Side-chain replacements in a nanobody modelled against a bacterial FeS cluster biogenesis protein

The starting design is a nanobody directed at a bacterial FeS cluster biogenesis domain-containing protein. Its CDR3 and the adjoining framework run along the target's N-terminal segment through backbone hydrogen bonds, while side chains from all three CDRs and the framework gather around a short helix and a neighbouring acidic stretch. All structures and effects on binding described here are computed, and none has been measured.

Target sequence: MTQATQPAKGIMMTEAALKHVLELRDKHGKDLCLRVGVKGGGCSGMSYTMDFEDPANIRPDDEVFDYDGFKVVSDPKSMLYIYGLVLDYSNALIGGGFKFMNPNATQTCGCGTSFSA

Starting nanobody sequence: EVQLVESGGGLVQPGGSLRLSCAASGFTSSINVMAWYRQAPGKGRELVAGITSRGKPFYADSVKGRFTISRDNAKNTLYLQMNSLRPEDTAVYYCAALAKSRYNSGLFFKYWGQGTLVTVSS

Co-folded model of the target and the binder:
């Protein structure tokens, strides 16, 4: 019997996250995209990655999510783990910064940047 | 109705080979990524190998050089050729597919088959 997970959009950003990411991009003075993915390691076995990248480096297999001309990009392997991810940003003095809300995670470390799935 | 149906599991001696198949049907658009996962008794489900819609494979370190993933787009069938099998490869193997809805732009669905048992016993 084939089972499906709850459907989810690709990689989403709250208004707060998008605003902060665009501010960071603008400091570079270039039209960069944001690559979001995962790598092995970290507190819980997998770590989220975020890197600004030249749009010329986008590969044919990448998933691209467009926010009014700003592109968020992820590779197909990463998408197995992070489809449905909501990226948020908090200005809180304690616990502030980027937040990774991943419906695929079964455990998240205390820092919120590592997970197991 | 979307279906993923695995076959090809069984009992094999160490050093032997098996070929797993996963027939995919009912998808209305191309499948973005297909993958094999496995779950050994008492352990979590882990990614074994995957293949993109353009045919680019990726593998867990534990199976590189021994397993080969492939995909027949005409039959919409995923294969896993498992060579040089070891007792630690014993697990239920699950086919998975990540597909993007053409009717609801931006929505992804991940589908799981029911699994096929592979036992490698000396």
């Amino acid at each position: 019997m084939t089972q499906a997970t709850q459907p989810a959009k690709g990689i989403m950003m709250t208004e707060a996250a998008l605003k902060h990411v665009l501010e960071l991009r603008d400091k570079h003075g270039k039209d960069l995209c944001l690559r979001v993915g995962v790598k092995g390691g970290g507190c819980s076995g997998m770590s989220y990655t975020m890197d600004f990248e030249d749009p010329a480096n986008i590969r044919p297999d990448d998933e691209v999510f467009d926010y009014d001309g700003f592109k968020v990009v992820s590779d197909p392997k990463s998408m197995l783990y992070i489809y449905g991810l909501v990226l948020d940003y908090s200005n809180a003095l304690i616990g502030g910064g980027f937040k990774f809300m991943n419906p695929n995670a079964t455990q998240t470390c205390g820092c919120g940047t590592s997970f197991s799935a | 109705e979307v279906q993923l149906v695995e076959s090809g599991g069984g009992l094999v001696q160490p050093g032997g080979s098996l070929r797993l198949s996963c027939a995919a049907s009912g998808f209305t658009s191309s499948i973005n990524v297909m993958a094999w996962y496995r779950q050994a008794p008492g352990k979590g489900r882990e990614l074994v190998a995957g293949i993109t819609s353009r045919g680019k494979p990726f593998y867990a370190d534990s199976v590189k050089g021994r397993f080969t993933i492939s995909r027949d787009n005409a039959k919409n069938t995923l294969y896993l050729q498992m060579n040089s099998l070891r007792p630690e490869d014993t697990a239920v193997y699950y086919c998975a597919a990540l597909a993007k809805s053409r009717y609801n732009s931006g929505l992804f669905f991940k589908y799981w088959g029911q699994g096929t048992l592979v036992t490698v016993s000396s």

Residues are numbered sequentially along each chain, without an antibody scheme, and belong to the nanobody unless assigned to the target. Each mutant is made from, and compared with, the best design so far, called the working design.

The first mutant, p.Leu107Val + p.Phe109Tyr, alters CDR3, where Leu107 lies along target Pro7, Ala8 and Lys9, and Phe109 rests on the same proline. It is a better predicted binder and becomes the working design. Val107 touches only target Lys9, while Tyr109 keeps the proline contact. A β-branched valine may suit the extended backbone here, but neither replacement can be credited separately.

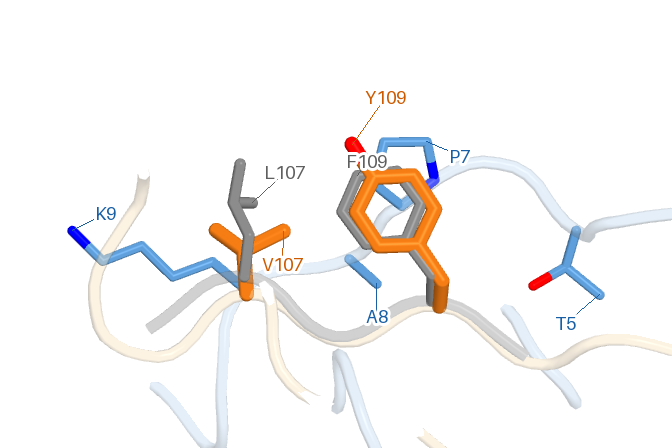
The p.Leu107Val + p.Phe109Tyr sites beside target Thr5, Pro7, Ala8 and Lys9, with old side chains gray, new ones orange and target residues blue. These views use one predicted model apiece and draw its polar contacts as dashes; the discussion ignores those that don't recur across predictions.

In p.Tyr109Trp, the ring lying against target Pro7 is enlarged. The score is essentially unchanged, and Tyr109 stays. Tryptophan meets the same proline and finds no further partner, suggesting that a single ring already covers the available surface.

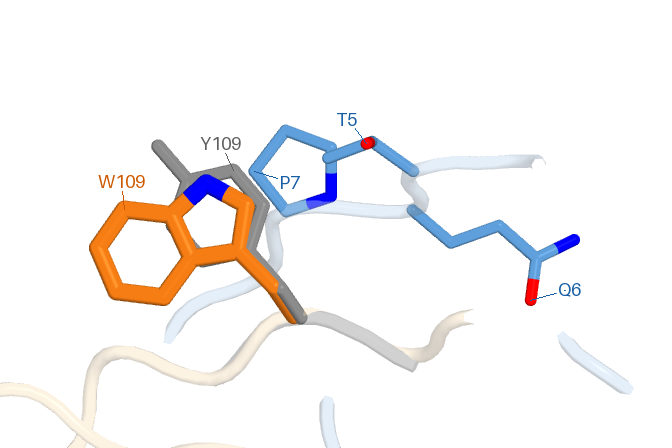
The p.Tyr109Trp replacement with target Thr5, Gln6 and Pro7.

The mutant p.Val107Pro exchanges the valine that touches target Lys9. It is a poorer predicted binder. Proline contacts target Pro7 instead, and both the backbone hydrogen bond from Gly106 to target Gly10 and the salt bridge from Lys100 to target Glu63 disappear. Its constrained backbone probably distorts the loop.

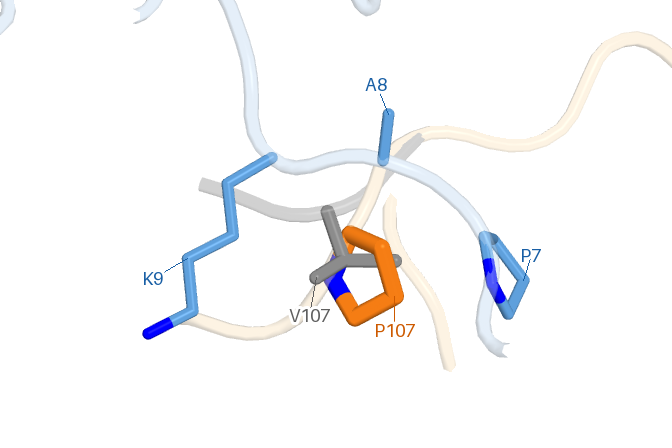
The p.Val107Pro replacement with target Pro7, Ala8 and Lys9.

Next, p.Gly106Asn adds a side chain to a CDR3 residue whose only contact is its backbone bond to target Gly10. This mutant is superior by the score and is carried forward. Asn106 preserves the bond and also lies against target Lys9 and Phe65, so it plausibly fills space that glycine leaves empty.

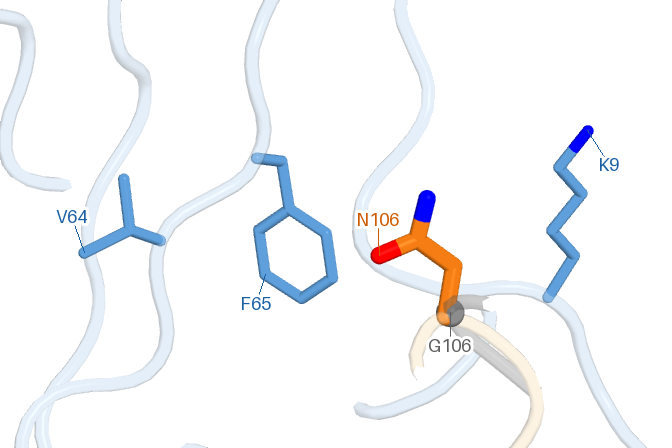
The p.Gly106Asn replacement with target Lys9, Val64 and Phe65.

In CDR2, p.Phe58Val removes a ring that covers Lys77 and Leu80 of the target helix. The result is a far poorer predicted binder. The nanobody can no longer be placed reliably on the target, so the new contacts are unknown, but valine is presumably too short to span this patch.

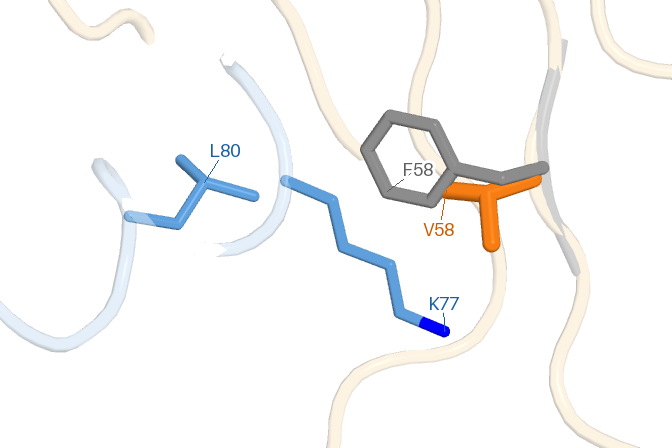
The p.Phe58Val mutant laid onto the working design's pose, with target Lys77 and Leu80.

With p.Val107Glu, an acid takes the place of the valine beside target Lys9. The mutant is inferior by the score. Glu107 forms no salt bridge with that lysine and touches target Pro7 instead, while Asn106 also loses the lysine. A nearby opposite charge apparently does not make up for the lost packing.

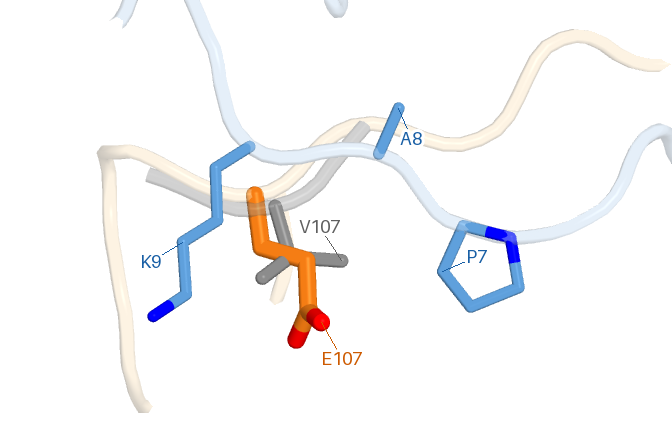
The p.Val107Glu replacement with target Pro7, Ala8 and Lys9.

The CDR1 replacement p.Asn32Thr changes a residue that sits against target Glu63 and hydrogen-bonds to it. It yields a better predicted binder, which becomes the working design. Thr32 only grazes the glutamate, so the contacts do not explain the gain.

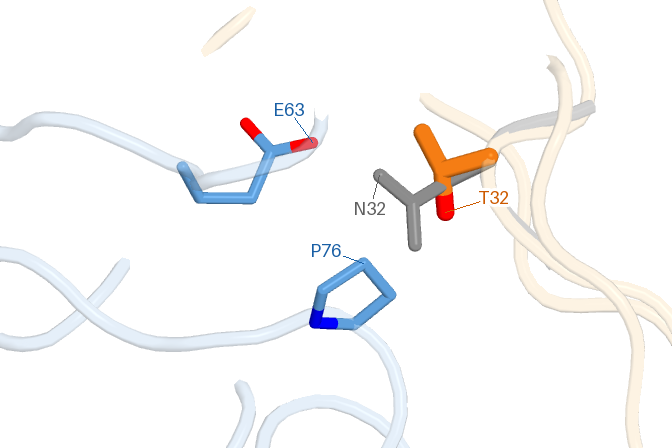
The p.Asn32Thr replacement with target Glu63 and Pro76.

In p.Val107Met, the valine on target Lys9 gives way to a longer, flexible side chain. By the score, this mutant is far inferior. Methionine spreads over target Pro7, Ala8 and Lys9, yet packing is lost between Asn106 and target Lys9, Thr52 and target Asp61, and framework Leu47 and target Lys77. The added length may shift the wider interface. Since proline and glutamate also fall short, the position seems to favor valine's compact, branched shape.

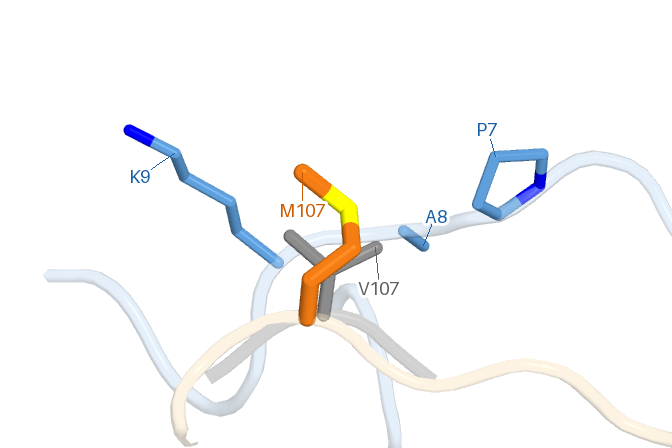
The p.Val107Met replacement with target Pro7, Ala8 and Lys9.

Two CDR3 residues change in p.Ser105Pro + p.Lys110Leu. Ser105 has no persistent partner, whereas Lys110 bonds through its backbone to target Thr5, donates a hydrogen bond to the backbone of target Leu80 and leans on target Tyr83. Predicted binding is about the same, and the pair is not kept. Pro105 likewise finds no lasting contact. Leu110 gives up the bond to target Leu80, retains the other contacts and adds packing on target Thr5. Elsewhere, Thr32 engages target Glu63 and Pro76 while Leu47 leaves target Lys77, so gains and losses may cancel.

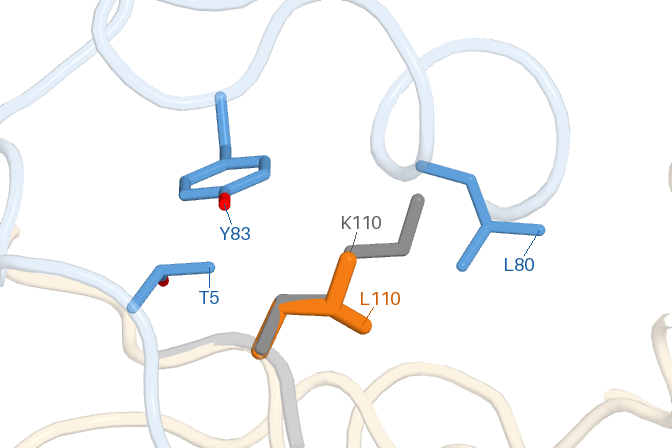
The p.Lys110Leu replacement with target Thr5, Leu80 and Tyr83.

The mutant p.Arg54His + p.Tyr111Arg involves two separate regions. Arg54 in CDR2 lies over target Pro60 and Asp61, forming a salt bridge with the latter, and Tyr111 in CDR3 rests on target Thr2 and Ala4. The combination is a poorer predicted binder. His54 keeps the packing without the salt bridge, and Arg111 has no stable partner. Leu4 also parts from target Thr2, and Leu47 from target Lys77 and Leu80. The lost charge pair, the lost aromatic contact or both could be responsible.

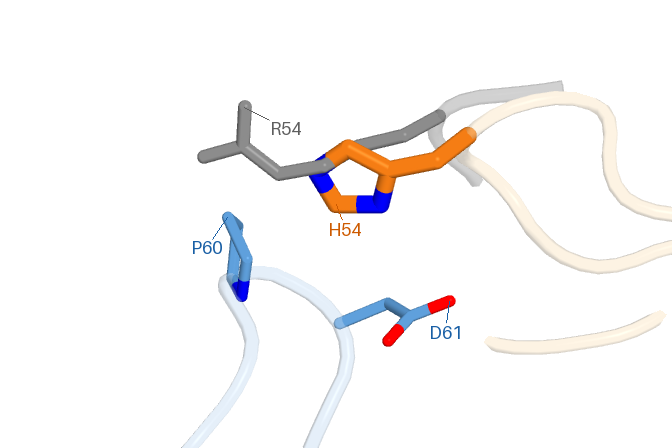
The p.Arg54His replacement with target Pro60 and Asp61.

In p.Phe58Asn, a small amide replaces the ring on target Lys77 and Leu80. This is a far poorer predicted binder, with no dependable model of the complex. Asparagine probably lacks the nonpolar area needed to cover the leucine and the lysine's aliphatic stem.

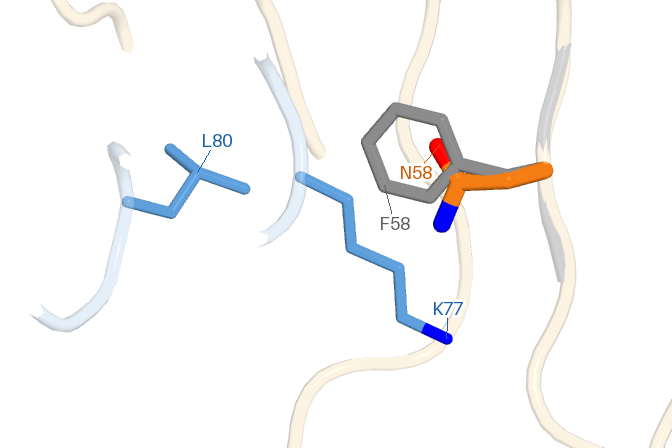
The p.Phe58Asn mutant laid onto the working design's pose, with target Lys77 and Leu80.

The replacement p.Phe58Trp puts a larger ring where phenylalanine meets target Lys77 and Leu80. The two designs are comparable by the score, so Phe58 remains. Tryptophan holds both contacts and hydrogen-bonds to target Tyr81, and Val33 reaches target Pro76. However, Leu47 loses target Lys77 and Leu80, and Thr52 loses its hydrogen bond to target Asp61. Accommodating the indole seems to cost about as much as it returns.

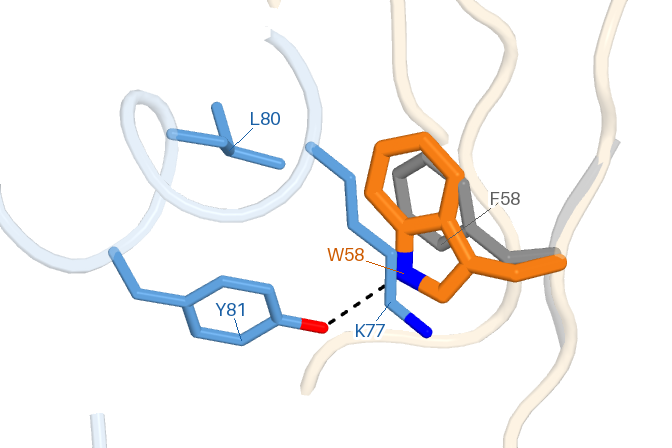
The p.Phe58Trp site with the earlier binder laid onto the new pose, beside target Lys77, Leu80 and Tyr81.

Taken alone, p.Lys110Leu again replaces the lysine that engages target Thr5, Leu80 and Tyr83. It is neither a clearly better nor a clearly poorer predicted binder, and Lys110 is retained. The contacts shift just as they do alongside p.Ser105Pro, suggesting that the proline has little effect and that the bond to target Leu80 is dispensable when packing and backbone pairing persist.

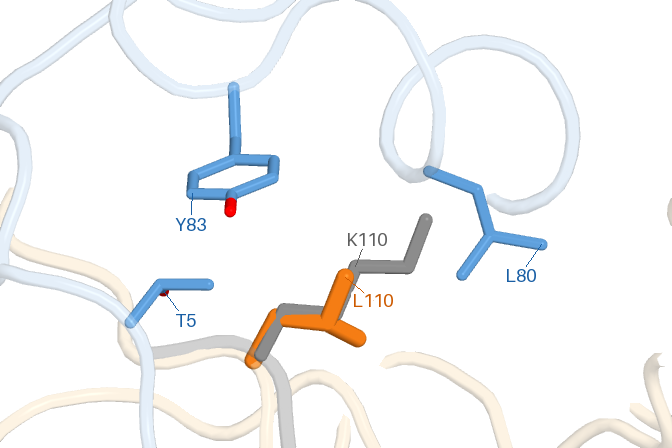
The single p.Lys110Leu replacement with target Thr5, Leu80 and Tyr83.

In CDR1, p.Val33Met lengthens a side chain that abuts target Leu80. The mutant proves inferior by the score. Met33 keeps that contact and adds target Pro76, but Leu98 in CDR3 loses target Leu80 and Leu47 loses target Lys77. Methionine may crowd its neighbours away from the helix.

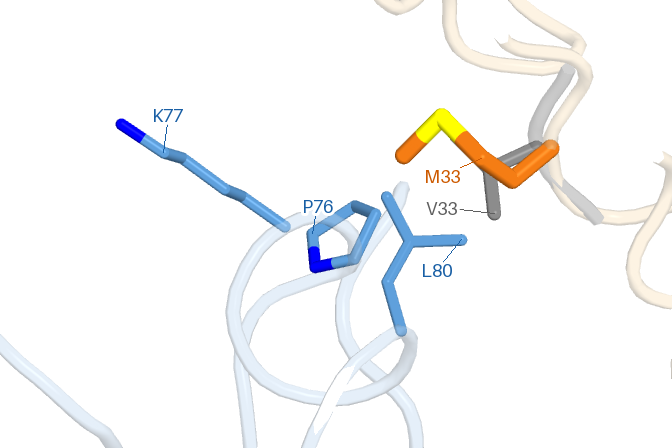
The p.Val33Met replacement with target Pro76, Lys77 and Leu80.

The mutant p.Thr52Asn + p.Tyr109Trp alters the CDR2 threonine that hydrogen-bonds to target Asp61 and touches both it and target Pro76, together with the tyrosine on target Pro7. It is a far poorer predicted binder. Both new residues keep the old contacts, and only the contact of Val107 with target Lys9 is lost, which hardly explains so large a drop. Because p.Tyr109Trp alone is neutral in an earlier working design, suspicion falls on Asn52 or on the combination.

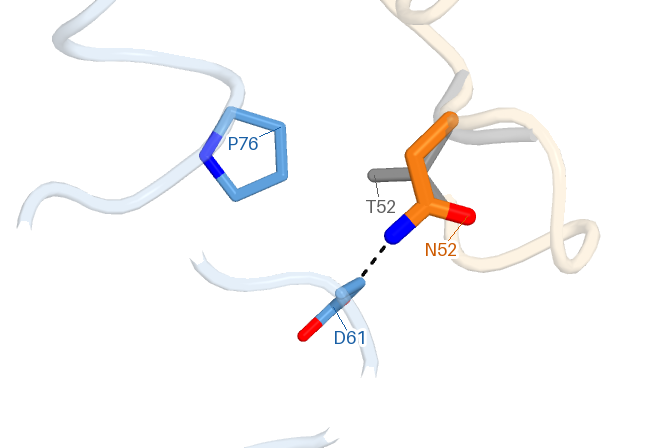
The p.Thr52Asn replacement with target Asp61 and Pro76.

With p.Phe58Glu, a carboxylate replaces the ring against target Lys77 and Leu80. The mutant is far inferior by the score and has no trustworthy bound arrangement. Although glutamate could in principle pair with the lysine, the results for valine, asparagine, glutamate and tryptophan together point to a need for a broad aromatic face.

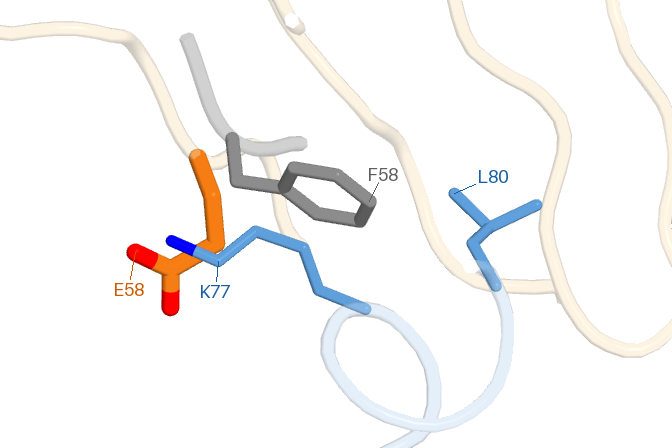
The p.Phe58Glu mutant laid onto the working design's pose, with target Lys77 and Leu80.

The best design of the series carries p.Asn32Thr + p.Gly106Asn + p.Leu107Val + p.Phe109Tyr. It is a far better predicted binder than the starting design, and its interface is modelled with confidence.

Final nanobody sequence: EVQLVESGGGLVQPGGSLRLSCAASGFTSSITVMAWYRQAPGKGRELVAGITSRGKPFYADSVKGRFTISRDNAKNTLYLQMNSLRPEDTAVYYCAALAKSRYNSNVFYKYWGQGTLVTVSS

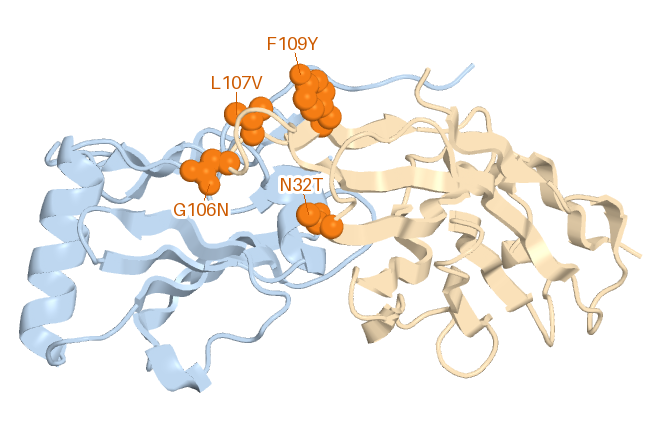
The whole final complex, with the target pale blue, the nanobody pale orange and the side chains that differ from the start as orange spheres.

For this target, the predictions favor a binder that pairs its backbone with the N-terminal segment, here through Asn106, Phe108, Lys110 and Trp112. Along that stretch they prefer asparagine to glycine at 106 and a compact valine at 107, while accepting tyrosine or tryptophan at 109 and lysine or leucine at 110. On the target helix they favor an aromatic ring at 58 and a small hydrophobic residue at 33, with Leu47, Leu98 and Phe108 completing the nonpolar cover. Near the acidic stretch they prefer threonine to asparagine at 32, and the best model has Thr52 and Arg54 on target Asp61 and Lys100 on target Glu63. The case for keeping Thr52, Arg54 and Tyr111 rests on paired replacements only. The predictions disfavor small or charged substitutes for the ring at 58, proline or long side chains at 107, and extra length at 33, where a new local contact comes with losses among the neighbours.